A nanobody against the histidine utilization repressor

The target was the histidine utilization repressor of Enterobacteriaceae, or possibly one domain of it, and the starting design was a nanobody of 120 residues. Every structure and effect described here came from structure prediction, and no binding was measured.

Target: MYSSRSRSAPAPFYETVKQDICKKIADGVWQPHDRIPSEAELVAQYGFSRMTINRALRELTDEGWLVRLQGVGTFVAEPKRPVRAV

Starting design: QVQLQESGGGLVQAGGSLRLSCAASGSTSSIIFTGWYRQAPGKEREQVAGIDSSGSTYYADSVKGRFTISRDNDTVYLQMNSLKPEDTAVYYCAAVVRSGYYYNIYLVYWGQGTQVTVSS

Predicted structure:
């Protein structure tokens, strides 16, 4: 059975973080190879737990949105597939 | 492959200034980001400042307004003004390099570090 499009519950905190980061990338606020704020900076900015922020970053990395370089920074990944030019 | 050569560290009194240099050589056209990092005894290494290939800059909150990162050709500078004893650390530069034709393969090259000591 397909779910309806009606609103029923707010997204989990980690999903909210993921959506916000993806929107910034999609809107061009952050471009490929840009450094995004650190895990600690994101904890401070969102006010969520370190575990919540870490989960969001790990999932975005696994999904190909980010590249995490330990001790250096987190960077926006190049897309694996060509994106349509605007 | 990229090599980094740091210089400009030393001893300075509080309120003083230093300028660190990070000269890159080798395959420097593949560098996408250069950063300055610091590590005080007993503390984790932290990012201080960075500059990407587009010239966009990044600063830790603790150094904003006092430190300025810039790039001239293959040399990245960190101008450190209004230095405080809390800025005492070994400072490292690092370059992030795109290593090949495949997406999302990056390498990190580190300098050997330069000591900055700020006396009260």
């Amino acid at each position: 059975m397909y779910s309806s499009r009606s609103r029923s519950a707010p997204a989990p905190f980690y999903e909210t973080v993921k959506q916000d980061i993806c929107k910034k990338i999609a809107d061009g606020v952050w471009q490929p190879h840009d450094r995004i704020p650190s895990e600690a900076e994101l904890v401070a900015q969102y006010g969520f737990s370190r575990m919540t922020i870490n989960r969001a970053l790990r999932e975005l990395t696994d999904e190909g949105w980010l590249v995490r370089l330990q001790g250096v920074g987190t960077f926006v990944a190049e897309p694996k597939r060509p994106v349509r030019a605007v | 492959q990229v090599q980094l050569q740091e210089s400009g560290g030393g001893l300075v009194q509080a309120g003083g200034s230093l300028r660190l240099s990070c000269a890159a050589s080798g395959s420097t056209s593949s560098i996408i980001f250069t950063g300055w990092y610091r590590q005080a005894p007993g503390k984790e290494r932290e990012q201080v400042a960075g500059i990407d290939s587009s010239g966009s800059t990044y600063y830790a909150d603790s150094v904003k307004g006092r430190f300025t990162i810039s790039r001239d050709n293959d040399t990245v500078y960190l101008q450190m003004n209004s230095l405080k004893p809390e800025d005492t650390a070994v400072y490292y530069c690092a370059a992030v390099v795109r290593s090949g034709y495949y997406y999302n393969i990056y390498l990190v090259y580190w300098g050997q570090g330069t000591q900055v000591t700020v006396s009260s």

Residues are numbered sequentially along each chain, without antibody numbering conventions. In the starting model, the binder covered a hydrophobic patch on the target's strands, formed by Val67, Leu69, Val72 and Phe75, and a neighbouring polar loop containing His33, Asp34 and Arg35. From CDR3, the binder's Val96, Asn104, Tyr106 and Val108 lay on the patch, while framework residues Tyr37 and Trp110 flanked the target's Val72. The binder's Phe33, in CDR1, spanned both regions. At the loop, the binder's Gln47 and Tyr58 met Arg35, and its Asp52 sat close to Asp34.

Trial 1. F33Y and Y106L were predicted to benefit binding relative to the start. The binder's Tyr33 rested on the target's Arg35 and Phe75, just as phenylalanine had. In CDR3, Leu106 gave up the tyrosine's hydrogen bond and packing with the target's His33, but kept Val67 and Leu69 and reached Phe75. An aliphatic side chain may have fitted this hydrophobic patch more closely, although the two effects could not be separated. Both mutations were carried forward as the running best.

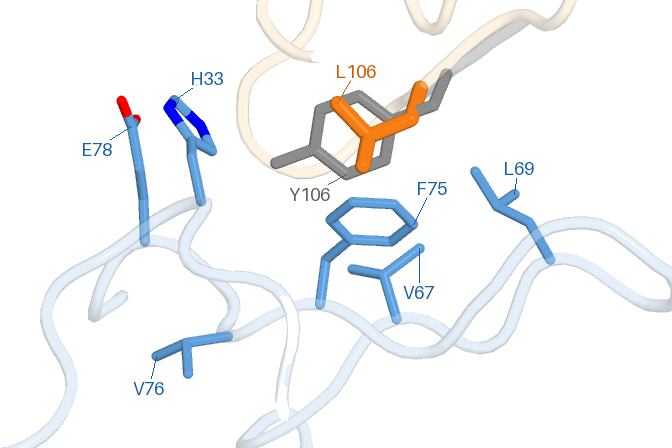
Y106L near the target's His33, Val67, Leu69 and Phe75, with the old side chain gray, the new one orange and target residues blue. Throughout, dashed lines are the polar contacts of just the one model drawn; the text goes by what most predictions agree on, which may be fewer bonds.

Trial 2. The call for Y58F and L106P was that predicted binding was sharply down. The variant could not be placed reliably on the target. The binder's Tyr58, which had lain against Arg35, lost only a hydroxyl. Proline at 106 was the more drastic change, since it removed the side chain covering the target's Val67, Leu69 and Phe75 and may have distorted CDR3. The pair was discarded.

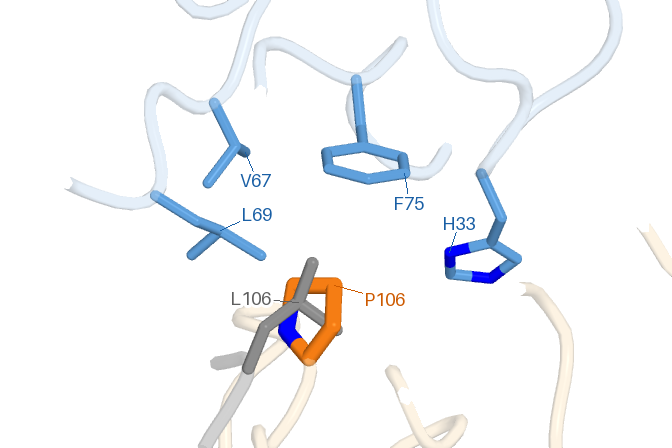
L106P with the target's His33, Val67, Leu69 and Phe75.

Trial 3. The binder was changed by Y103N and V108I, and what followed was a predicted impairment. No dependable model of the complex emerged. The binder's Tyr103 had leaned on the target's Glu78, and Val108 on Leu69 and Val72. Isoleucine may have crowded the latter pair, but the loss of the aromatic ring could also have mattered. The running best stood.

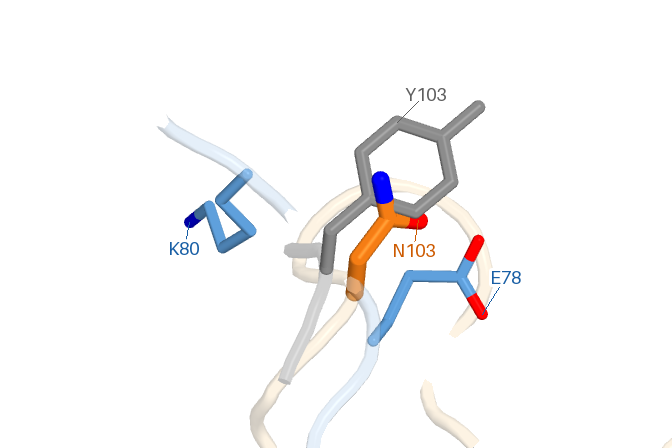
Y103N beside the target's Glu78 and Lys80.

Trial 4. For predicted binding, Y33R and V96F were very harmful. The binder's position on the target became uncertain. Arginine at 33 would have brought a positive charge up to the target's Arg35, while phenylalanine at 96 needed more room than valine had occupied against Leu69 and Phe75. Repulsion or crowding could explain the loss, and neither mutation was kept.

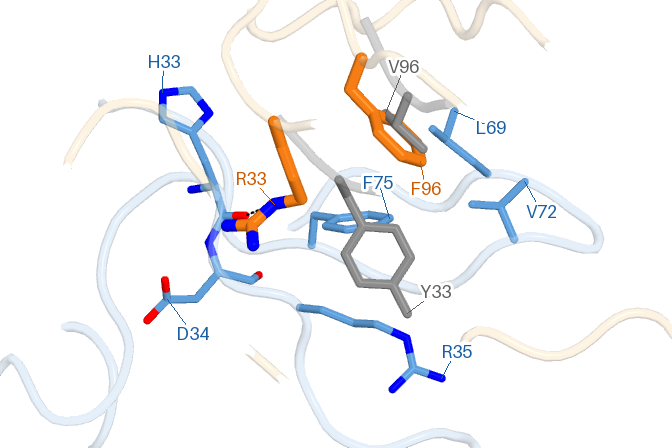
Y33R and V96F among the target's Arg35, Leu69, Val72 and Phe75.

Trial 5. With N104Q and L106I, computed binding fell steeply. No convincing arrangement of the two proteins was found. The binder's Asn104 had touched the target's Ala77 and hydrogen-bonded to the backbone of Glu78, a geometry that the longer glutamine might not reproduce. Isoleucine is as hydrophobic as leucine but branches nearer the backbone, which may have spoiled the fit of position 106 on the patch. Both were dropped.

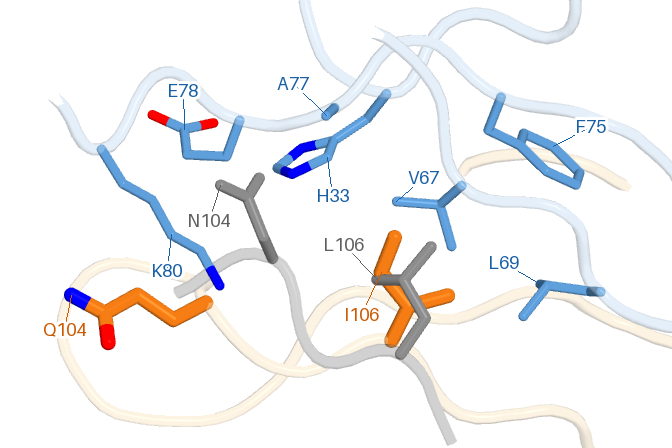
L106I and N104Q with the target's Val67, Leu69, Phe75, Ala77 and Glu78.

Trial 6. Y33E and Y58W were introduced, and a severe impairment of modelled binding followed. The complex could not be predicted with confidence. Both of the binder's tyrosines had lain against the target's Arg35. Glutamate offered it an opposite charge but no ring to cover Phe75, and tryptophan may have been too bulky at 58. The running best was unchanged.

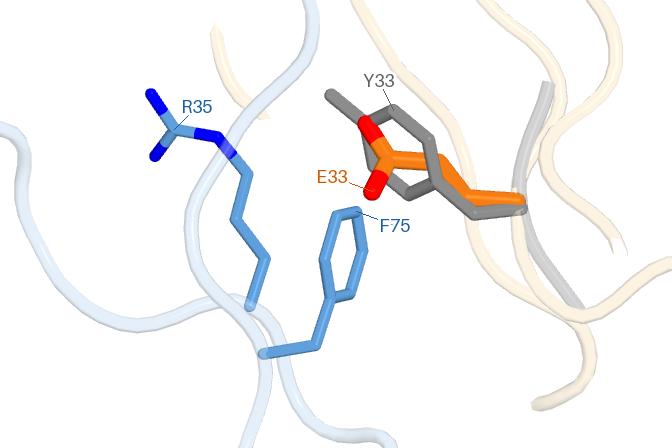
Y33E with the target's Arg35 and Phe75, the variant laid onto the earlier design's pose.

Trial 7. I32Q and Y33L were highly detrimental to predicted binding. The variant found no reliable position. Glutamine made polar a CDR1 position that had packed on the target's His33. Leucine kept the binder's position 33 hydrophobic, but lacked the flat face that probably suited Arg35 and Phe75. Neither was retained.

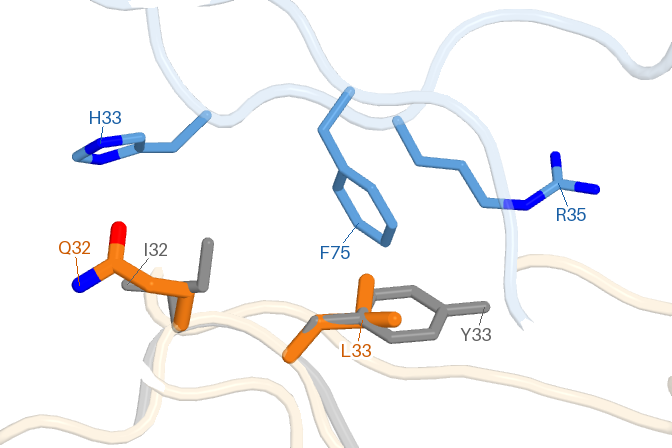
Y33L and I32Q with the target's His33, Arg35 and Phe75, the variant superimposed on the earlier design's pose.

Trial 8. The call for Y58M and V108F was a large drop in expected binding. The model left the placement of the binder in doubt. Methionine removed a ring from the target's Arg35, and phenylalanine added considerable bulk beside Leu69 and Val72. Together with trial 3, this hinted at limited space around the binder's position 108, though neither trial tested it alone. The pair was set aside.

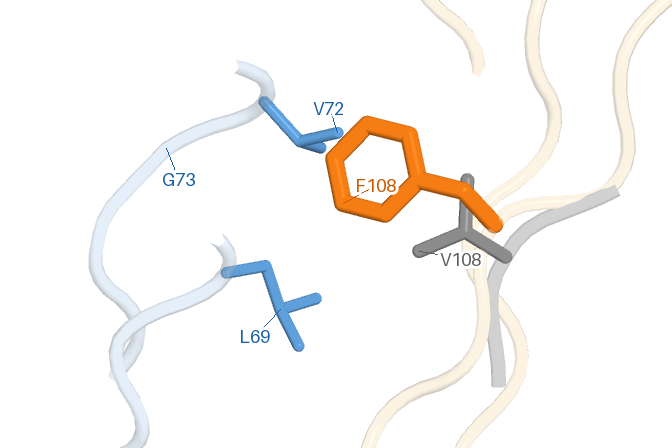
V108F near the target's Leu69, Val72 and Gly73, the variant laid onto the earlier design's pose.

Trial 9. The binder received N104G and V108A, and predicted binding was enhanced. Gly104 lost the hydrogen bond to the backbone of the target's Glu78 and only grazed that residue and Val67. Ala108 withdrew from Leu69 and scarcely reached Val72. The contacts therefore did not explain the gain, although smaller residues may have let CDR3 settle with less strain. Both mutations joined the running best.

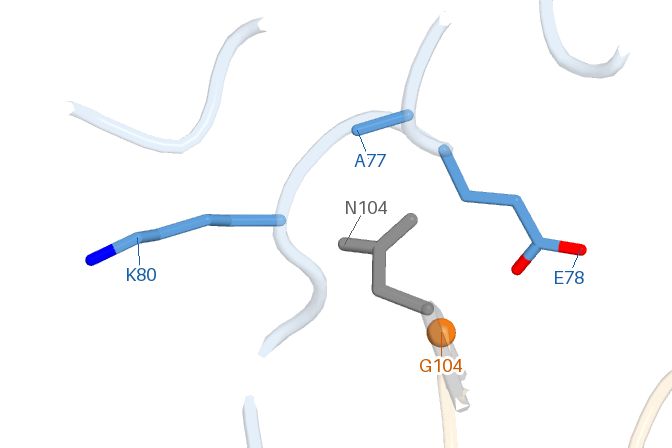
N104G beside the target's Ala77, Glu78 and Lys80.

Trial 10. For binding in the model, Y33H and D52S were harmful. Serine in CDR2 replaced a like-charge encounter with the target's Asp34 by a hydrogen bond, and the binder's Tyr58 gained one to Glu41. Both changes looked favorable. Suspicion thus fell on the binder's new histidine, which still touched Arg35 and Phe75 but with a smaller, more polar ring. The variant was not adopted.

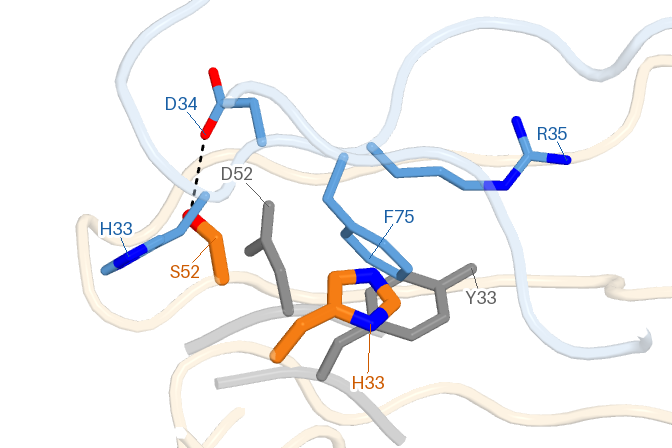
Y33H and D52S with the target's His33, Asp34, Arg35 and Phe75.

Trial 11. With V96A and G104R, predicted binding was down. The binder's Ala96 still touched the target's Phe75 but no longer reached Leu69. Arg104 hydrogen-bonded to the backbone at Gly64 and Glu78 and lay along Lys80. These peripheral contacts may not have repaid the thinner hydrophobic packing, or the long side chain may itself have hindered CDR3. The running best remained.

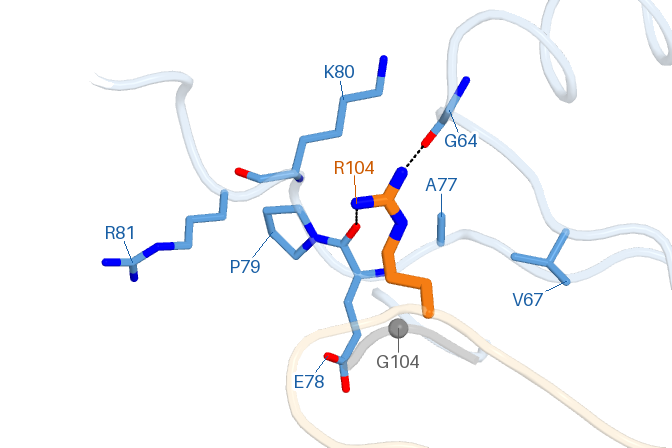
G104R among the target's Gly64, Glu78, Pro79 and Lys80.

Trial 12. Y33E and Y58D were made together, and computed binding was greatly impaired. The binder had no trustworthy placement. Two acids might have been expected to attract the target's Arg35, but they replaced rings that had also covered Phe75 and Glu41. The binder's Asp58 would moreover have faced the like charge of Glu41. Both were rejected.

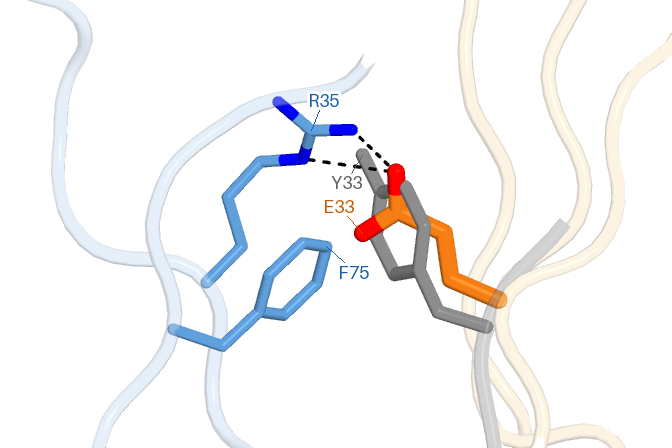
Y33E next to the target's Arg35 and Phe75.

Trial 13. I32V and D52S were predicted to be beneficial. The binder's Val32 kept its packing on the target's His33. Ser52 and Ser54 both hydrogen-bonded to Asp34, and Tyr58 to Glu41, although the binder's Arg98 slipped off His33 and Leu106 off Phe75. Relief of charge repulsion was a plausible cause, which would implicate the histidine in trial 10, but a contribution from valine could not be excluded. Both mutations entered the running best.

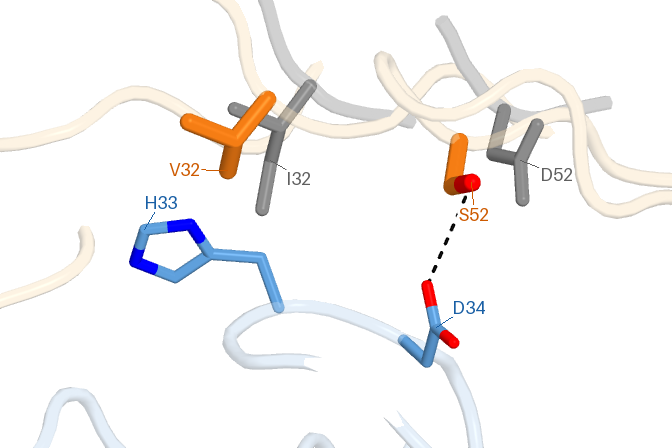
I32V and D52S beside the target's His33 and Asp34.

Trial 14. The call for Y33R and Y103F was that modelled binding was far lower. The binder's Arg33 kept Phe75 and hydrogen-bonded to the backbone of the target's His33, but left Arg35, perhaps repelled by it. The hydrogen bonds from CDR2 to Asp34 and Glu41 disappeared as well. Phe103 only brushed Lys80, whereas the tyrosine had packed along Glu78, Lys80 and Arg81 and hydrogen-bonded to the backbone of Pro79. Neither mutation was kept.

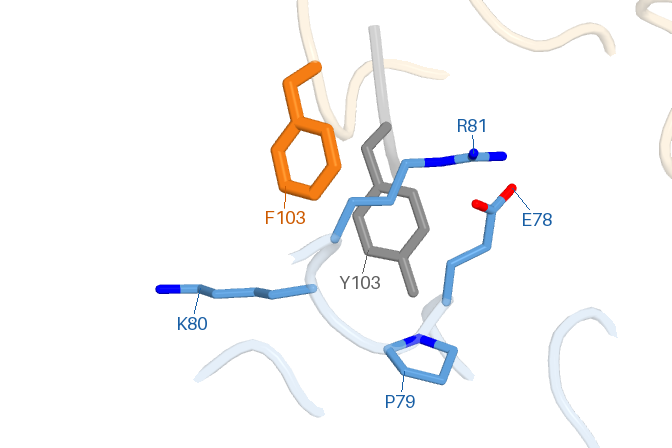
Y103F with the target's Glu78, Pro79, Lys80 and Arg81.

Trial 15. The binder was altered by Y33L and R98N, and predicted binding suffered heavily. No credible complex was obtained. Leucine again took the ring away from the target's Arg35 and Phe75, and the neutral asparagine could not maintain the salt bridge that the binder's Arg98 had by then formed with Glu78. Either loss could have been responsible, and the running best stood.

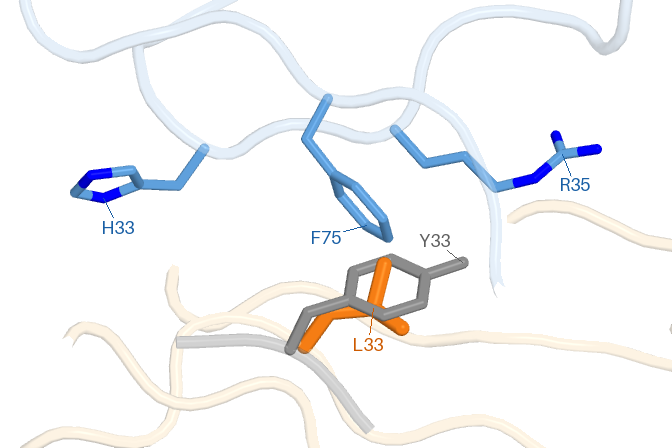
Y33L near the target's His33, Arg35 and Phe75.

Trial 16. For predicted binding, Y103P and L107D were essentially inconsequential. The binder's Pro103 made no lasting contact, forfeiting all of the tyrosine's interactions from the target's Glu78 to Arg81. Asp107, like the leucine before it, hardly touched Leu69. The tyrosine thus appeared dispensable, which would point toward its partner mutations in trials 3 and 14. The pair was not carried forward.

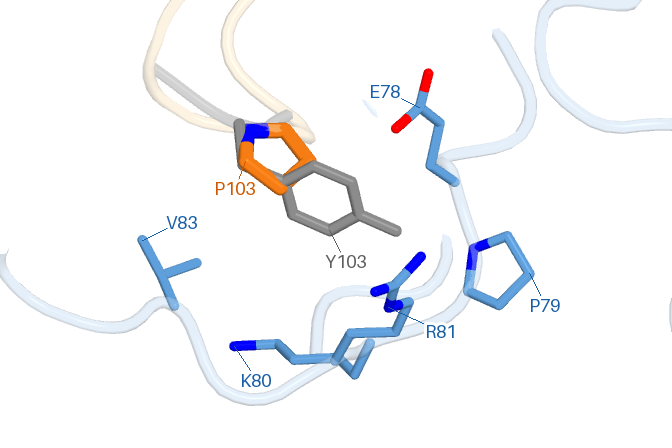
Y103P alongside the target's Glu78, Pro79, Lys80 and Arg81.

Trial 17. With S56N and T57I, expected binding was up. In CDR2, Asn56 packed against the target's Asp34, which serine had scarcely reached, adding a neutral polar neighbour to that acid. Position 57 had no consistent contact before or after, so any effect of isoleucine was presumably indirect. The binder's Arg98 also gained packing on Glu78. Both mutations were taken into the running best.

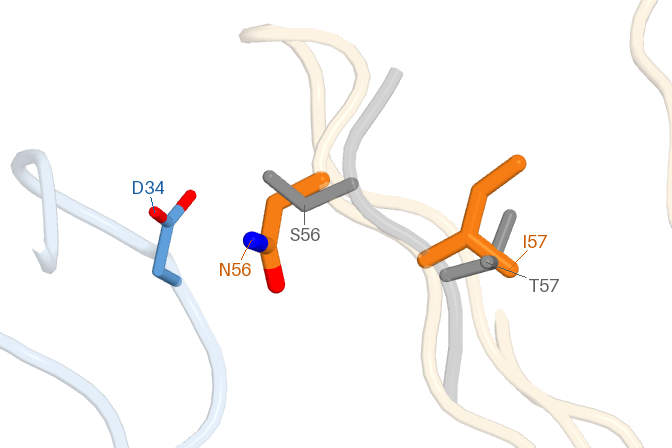
S56N and T57I with the target's Asp34.

Trial 18. V32I and Y33F restored two starting residues, and a large predicted impairment followed. The binder's Ile32 still lay on the target's His33, and Phe33 on Arg35 and Phe75. Elsewhere, the binder's Ser54 lost its packing on Gln31, and Leu106 its packing on the target's His33. These modest shifts did not account for so large an effect, but the result supported keeping valine and tyrosine together. The running best was retained.

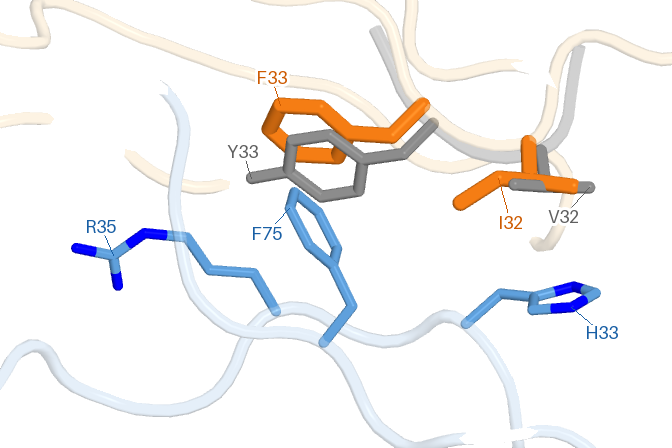
Y33F and V32I with the target's His33, Arg35 and Phe75.

The best design overall was that of trial 17, carrying I32V, F33Y, D52S, S56N, T57I, N104G, Y106L and V108A. It was predicted to bind far better than the start, and its interface was modelled with confidence.

Final design: QVQLQESGGGLVQAGGSLRLSCAASGSTSSIVYTGWYRQAPGKEREQVAGISSSGNIYYADSVKGRFTISRDNDTVYLQMNSLKPEDTAVYYCAAVVRSGYYYGILLAYWGQGTQVTVSS

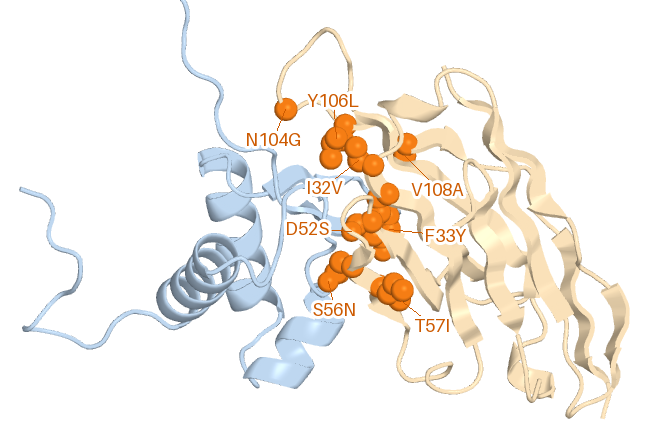
The whole final complex, with the target pale blue, the binder pale orange and the side chains that differ from the start as orange spheres.

Because mutations came in pairs, the preferences at single positions remained inferences. On the target's hydrophobic strands, the predictions favored moderate aliphatic side chains, with the binder's Val96 on Leu69 and Phe75 and its Leu106 on Val67 and His33. Small residues were preferred at 104 and 108. Framework residues Tyr37 and Trp110 on Val72, and Gln47 on Arg35, persisted in the final interface but were never varied.

Around the target's polar loop, the predictions favored tyrosine at binder position 33, against Arg35 and Phe75, with valine beside it at 32. They favored neutral polar residues at 52, 54 and 56 around Asp34, and tyrosine at 58, packing on Arg35 and hydrogen-bonding to Glu41. The binder's Arg98 supplied a salt bridge to Glu78, whereas its position 103 appeared tolerant. The features to avoid, by these predictions, were an acid facing Asp34, replacement of the tyrosine at 33 or 58, proline or isoleucine at 106, a larger or smaller residue at 96, and added bulk at 104 or 108.